The target is a putative restriction endonuclease domain-containing protein from an unclassified Sphingomonas.

Target sequence: MNRPATLPSPESFKARFTASEFLRMAEVGAFEGMTVELVGGELERLNPPQTAHAGRQAMVVGQLWAIFASSEVRVMGEVGLELADDMILSCDAALLNGPVAAGRLARPEELRLVVEIAETTRLRDLGMKRIAYAMAGVPVYWVVDGPMAVTHVHAEPMRGDYRRVVTIPFGEPVPVPGSERTIVIA

Starting minibinder: MIIYLIRILPEESLKEVIKEAKEEAEEMGGKNIKISGVEPENNAYIVVEFTPEDSKGRRKFVNKIREIIR

Co-folded model of the target and the binder:
Amino acid sequence: MNRPATLPSPESFKARFTASEFLRMAEVGAFEGMTVELVGGELERLNPPQTAHAGRQAMVVGQLWAIFASSEVRVMGEVGLELADDMILSCDAALLNGPVAAGRLARPEELRLVVEIAETTRLRDLGMKRIAYAMAGVPVYWVVDGPMAVTHVHAEPMRGDYRRVVTIPFGEPVPVPGSERTIVIA
Amino acid sequence: MIIYLIRILPEESLKEVIKEAKEEAEEMGGKNIKISGVEPENNAYIVVEFTPEDSKGRRKFVNKIREIIR
């Protein structure tokens, strides 16, 4: 109804998009041939992943799938996440609490785990994305840090960040939320 | 080596959070526990470094992390 009081509009300004606007642009092919995220209303284009990223992603997804194959929990590889009205990210793997309707992005309340495989994107994964996932209430967030050969396990989202982070070297067991089993990342 | 970070909330006592972090590292089977790095900026936190010594220590580690990430 009422708009907040604002200063006079400038002649131009950087566009900021909503999640709905972003999705409509995607539907009509605006991002064909590109990987694009919506970050605080701004479009960000990502470089294609390289072989180290893809190989480790497959290893993580495969191990998670083996754990939950006969469960209601859904294991996904790359999937789009509608985290807020101005935030749409793509993650490298996810666990969802249960089945979801096809043809849409995952929402925060459906997510048990989000995984990012970091090779060249460490700063985004440990910075902006960490905050975005925590603000959305994603209960557990992994950054699989290839360059450092560790997995950063973030837990307890509160007050806009994760309260606890455990860094586990590759080769050591990584506990999986919702299971008594672990996976090993190398 | 496992590195464990705990962010200090505004209402929390630094001394109490350090005590909690040390107890949790011990519960995880940690040996040679080192506590370092508290920055007073916007995101004050404690860094705890430790190594599980054996398979019993690794089981304690897995069990404690499972509890935290439920």

Every structure and binding effect described here is a computational prediction, not a measurement.

The first mutant, P52V, is predicted to improve binding greatly over the starting design. Neither proline nor valine keeps up any contact with the target from this binder loop. Elsewhere, binder R7 gains hydrogen bonds to target D161 and R163, and binder Y45 to the backbone of target Y162, so the effect may be indirect. This mutant becomes the template, the best design so far, on which mutations are made and judged.

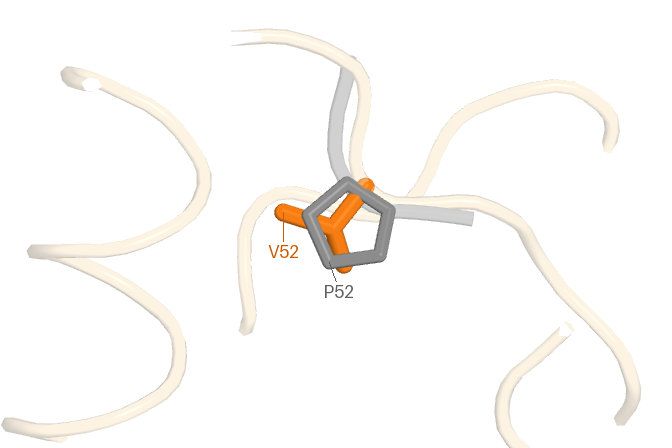
P52V, with no target residue near enough to draw; close-ups show old side chains in gray, new ones in orange and target residues in blue. These views use one predicted model apiece and draw its polar contacts as dashes; the discussion ignores those that don't recur across predictions.

I2V/V62Y/I69E ranks far worse than the template, and the model cannot place it reliably. In the template, binder I2 only grazes the target, while on helix 2, V62 rests against target P173 and T182, and I69 against V140, P175, V176 and P177. A charge in that nonpolar patch or a bulky ring at 62 could each be responsible.

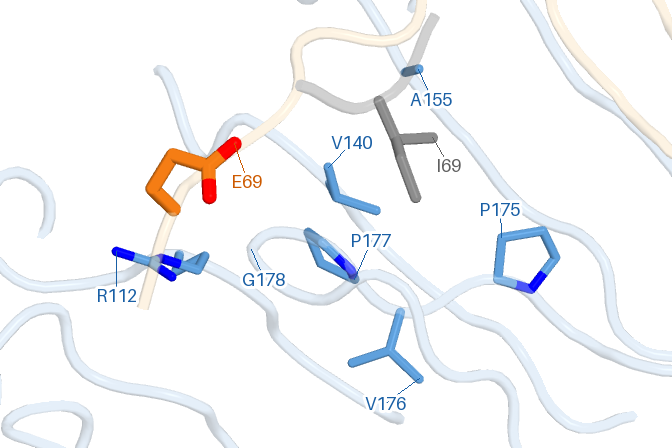
I69E, overlaid on the template's pose, with target V140, P175, V176 and P177.

R7P/I65L is much less likely to bind, by the model. Binder L65 touches target V166 and P175 as isoleucine does. On strand 1, however, proline loses the hydrogen bonds from the R7 side chain to the backbone of target M158 and D161, along with the backbone pairing to R163. Proline has no amide hydrogen to donate, which makes it the likelier culprit.

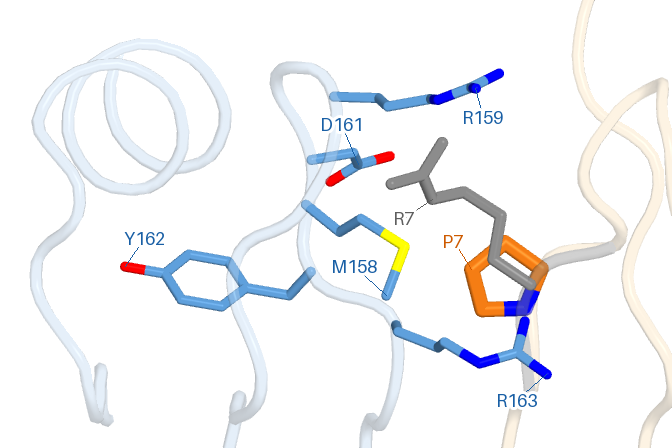
R7P beside target M158, D161 and R163.

R7I alone is predicted to impair binding severely, leaving no dependable pose. Isoleucine suits a strand and keeps its backbone amide, but its side chain cannot hydrogen bond to target M158 or D161. This suggests that the position needs a polar side chain.

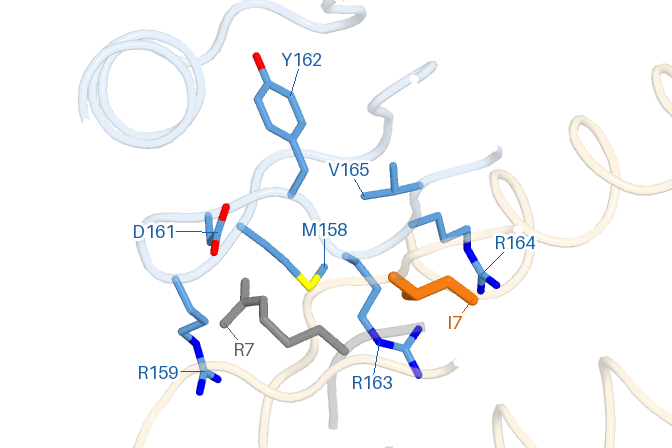
R7I, overlaid on the template's pose, with target M158, D161 and R163.

With E11K/V17P/I68A, the design ranks far worse and has no convincing placement on the target. Lysine puts a positive charge where binder E11 forms a salt bridge with target R159. Proline may distort helix 1, where V17 brushes target R163, and alanine shortens the helix 2 side chain that lies against target R164. Their effects cannot be separated.

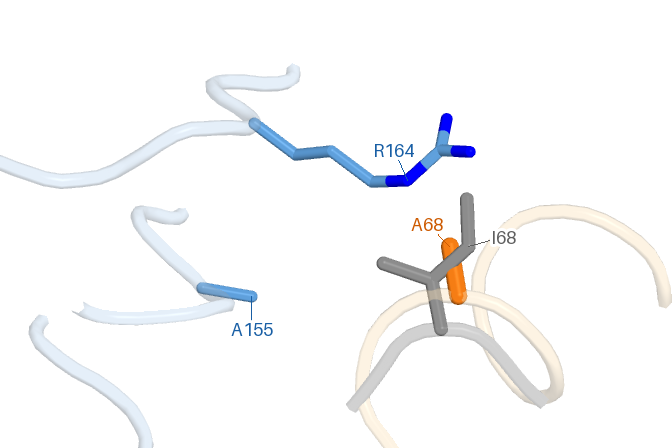
I68A with target A155 and R164.

F61Y leaves predicted binding about the same. On helix 2, the ring keeps target I168, trades V166 for P173 and hydrogen bonds to the P173 backbone. Binder V62 picks up target P175, while binder Y45 loses its bond to Y162. Gains and losses may cancel, and the template keeps F61.

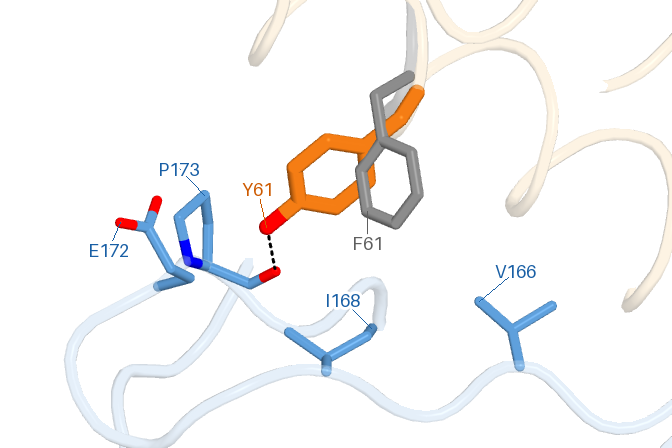
F61Y among target V166, I168, E172 and P173.

L5Q/E24D ranks better and becomes the template. Binder Q5, on strand 1, keeps the backbone pairing with target V165 but gives up leucine's packing there, and D24 on helix 1 preserves the salt bridge to target R164. Binder I6 gains contact with R163, while R7 sheds some hydrogen bonding. These contacts do not explain the improvement.

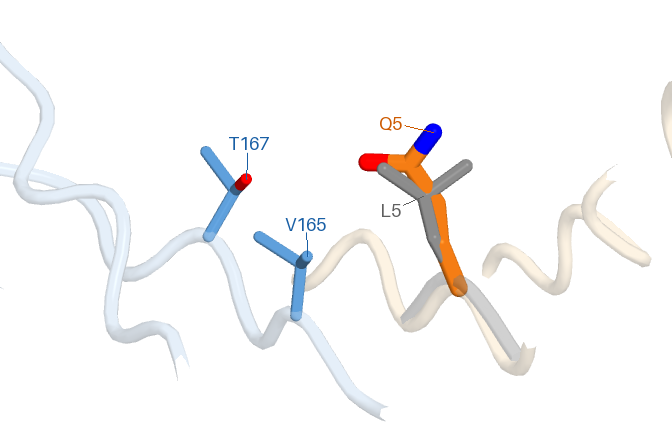
L5Q next to target V165 and T167.

By the model, R7N is about as likely to bind as the template, which keeps R7. Arginine here hydrogen bonds to the backbone of target M158 and R159. Asparagine instead reaches the backbone of target Y162, which binder Y45 releases, and the pairing with R163 survives. Set beside proline and isoleucine on the earlier template, this suggests that side-chain hydrogen bonding matters more than charge.

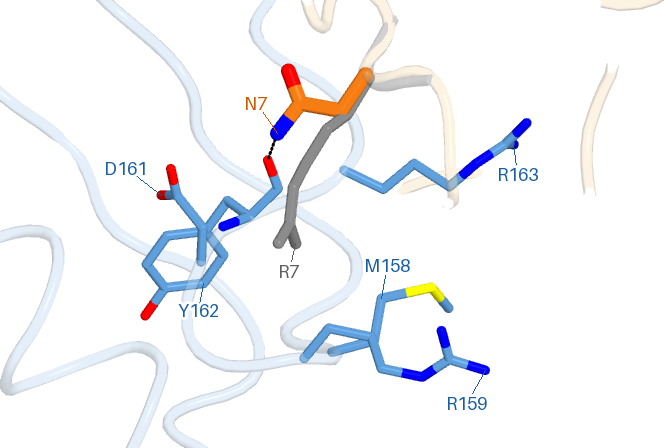
R7N with target M158, R159, Y162 and R163.

I6P/I65Q is predicted to impair binding greatly, and no trustworthy complex emerges. Binder I6 lies against target R163, between residues whose backbones pair with the target, so proline could disrupt that pairing. Glutamine at 65 brings a polar amide to the nonpolar target residues V166 and P175. Either or both may do the damage.

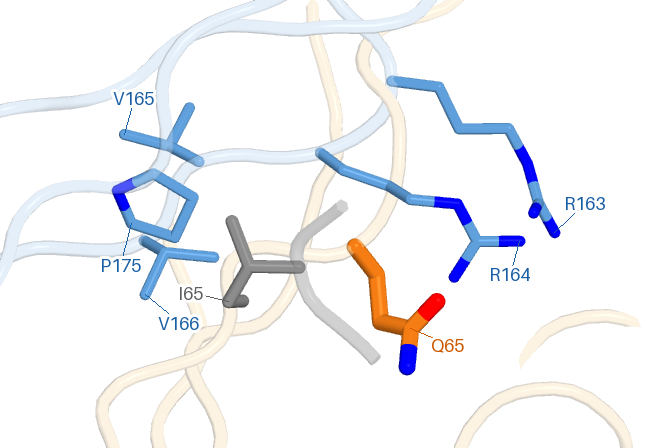
I65Q, overlaid on the template's pose, near target V166 and P175.

L9E/F61L ranks level with the template and is not kept. In a binder loop, L9 only skims target M158 and R159, whereas glutamate leans on M158 and forms a salt bridge with R159. Leucine at 61 loses the ring's contacts with target V166 and I168, though binder V65's position, still isoleucine here, now reaches I168. The added salt bridge brings no net gain in this pair.

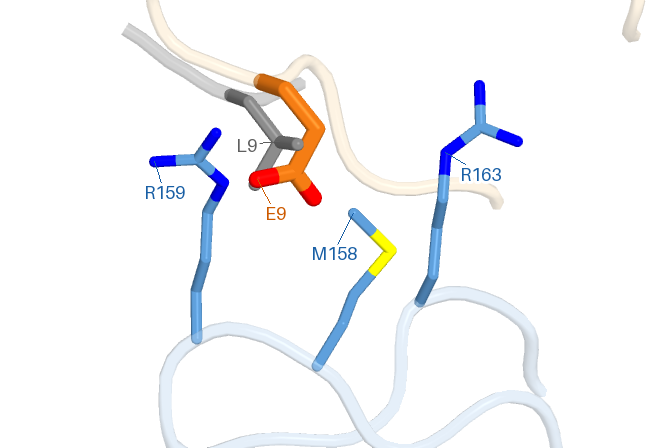
L9E beside target M158, R159 and R163.

I69V makes little difference to predicted binding, so I69 stays. The shorter side chain still touches target V140 and P177 but no longer P175 or V176. A smaller nonpolar residue apparently covers enough of this patch.

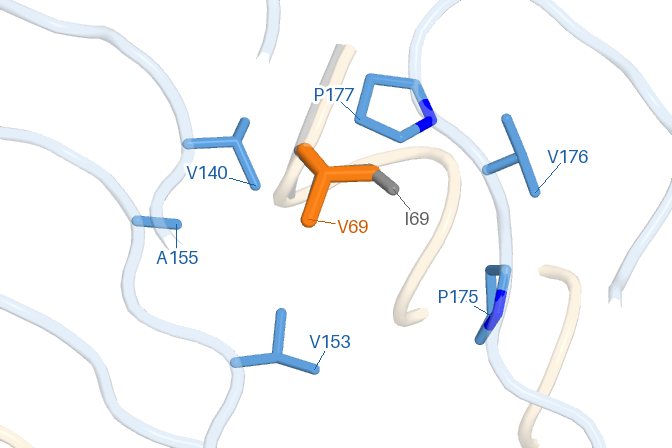
I69V with target V140, P175, V176 and P177.

P40I/E41N/I65V is more likely to bind, by the model, and becomes the template. Binder P40 and E41 have no lasting target contacts. Now I40 on strand 2 grazes target R130 and D161, while loop residue N41 hydrogen bonds to the backbone of target L126 and rests on I131. Binder N43 and Y45 gain hydrogen bonds to target D161 and R130, respectively, and V65 retains V166 and P175. The wider interface plausibly helps, though no single mutation can be credited.

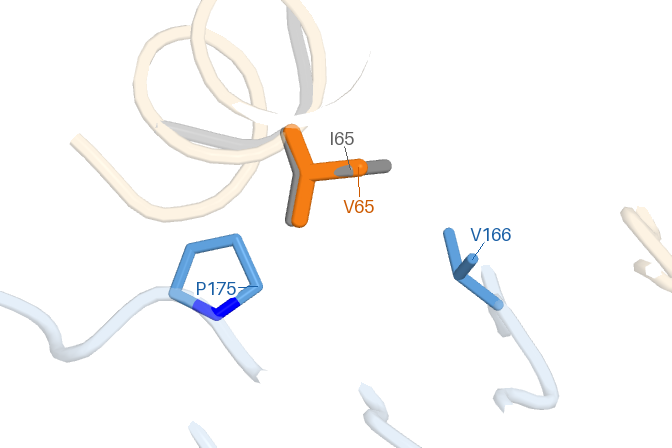
I65V against target V166 and P175.

I40V/F61L ranks about the same and is not carried forward. Binder V40 touches target R130 and D161 as lightly as isoleucine does. L61 again lets go of target V166 and I168, while binder I2 and V62 gain contacts with P169 and P175, respectively. The aromatic ring at 61 therefore seems dispensable.

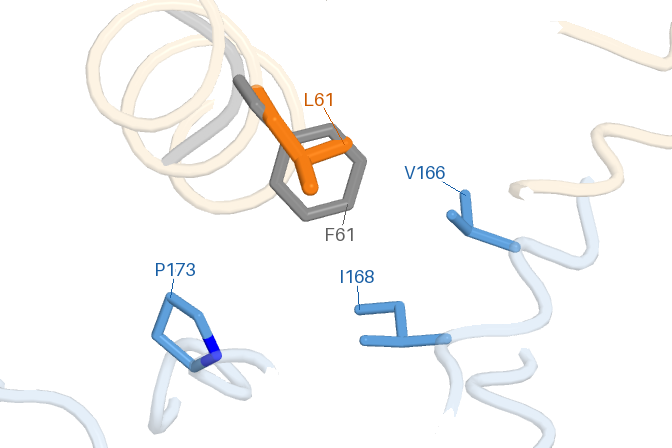
F61L with target V166, I168 and P173.

For N41Y/R66L, the prediction is sharply impaired binding. Neither new side chain holds a stable contact. Tyrosine loses the links from binder N41 to target L126 and I131, and leucine on helix 2 cannot replace the hydrogen bonds from R66 to the backbone of target S179 and E180. Losing these polar anchors probably matters, but their shares are unknown.

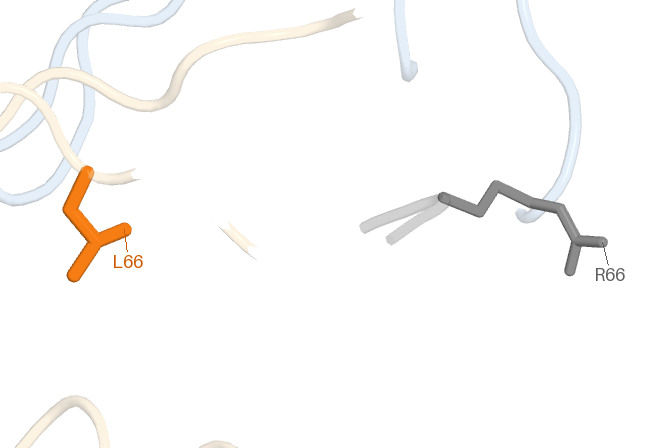
R66L, with the template overlaid on the mutant's pose and no target residue near enough to draw.

V62P/I68H/R70G ranks far worse, and the binder shifts on the target. P62 loses target P173 and T182, H68 lies against target E156 instead of R164, and G70 gives up a faint contact with target G178. Binder R7 and N41 also lose their side-chain bonds to the target backbone. Proline disturbing helix 2 is a plausible cause, though it is not tested alone.

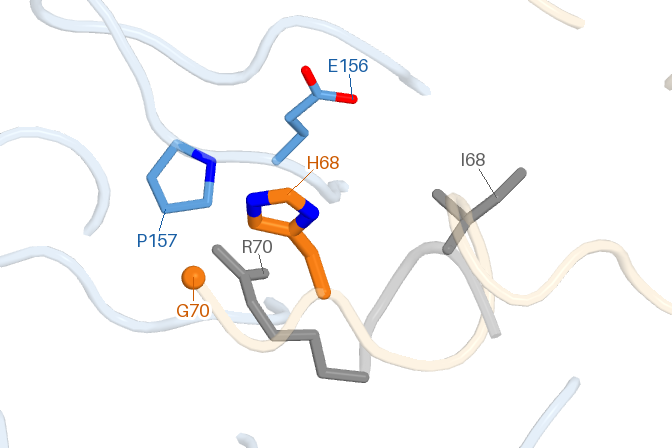
I68H and R70G near target E156 and P157, with the template overlaid on the mutant's pose.

The best design overall carries L5Q/E24D/P40I/E41N/P52V/I65V. It ranks far better than the start, and its interface is modelled with confidence.

Final sequence: MIIYQIRILPEESLKEVIKEAKEDAEEMGGKNIKISGVEINNNAYIVVEFTVEDSKGRRKFVNKVREIIR

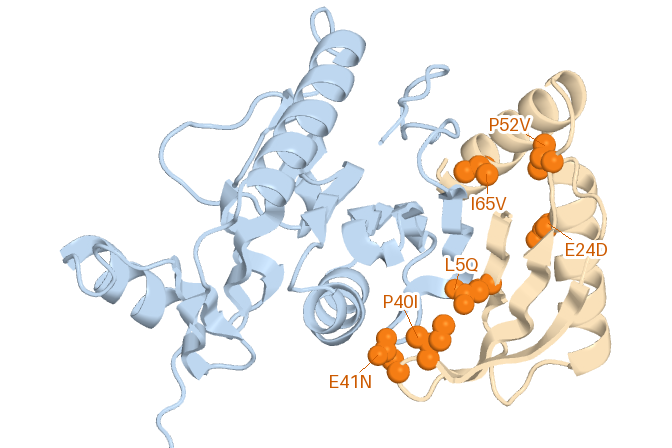
The whole final complex, with the target in pale blue, the binder in pale orange and side chains that differ from the start as orange spheres.

Against this target, the predictions favor a binder whose first strand pairs through the backbone of positions 3, 5 and 7 with target T167, V165 and R163. Position 7 appears to need a hydrogen-bonding side chain, such as arginine or asparagine. Acidic binder residues at 11, 12, 20 and 24 complement target R159, R163 and R164, while polar N41, N43 and Y45 extend the interface to target L126, R130, D161 and Y162. Away from the interface, valine is strongly favored over proline at binder position 52.

On helix 2, the predictions favor nonpolar side chains at 62, 65 and 69, facing target V140, V166, P173, P175 and P177, with binder R66 reaching the backbone of S179 and E180. Size has some latitude: valine serves at 65 and 69, and tyrosine or leucine at 61. The clearest thing to avoid is isoleucine at 7. Proline in the pairing strand or either helix, lysine at 11, polar or charged residues at 65 and 69, and the joint loss of N41 and R66 also look unfavorable, although that evidence comes only from combined mutations.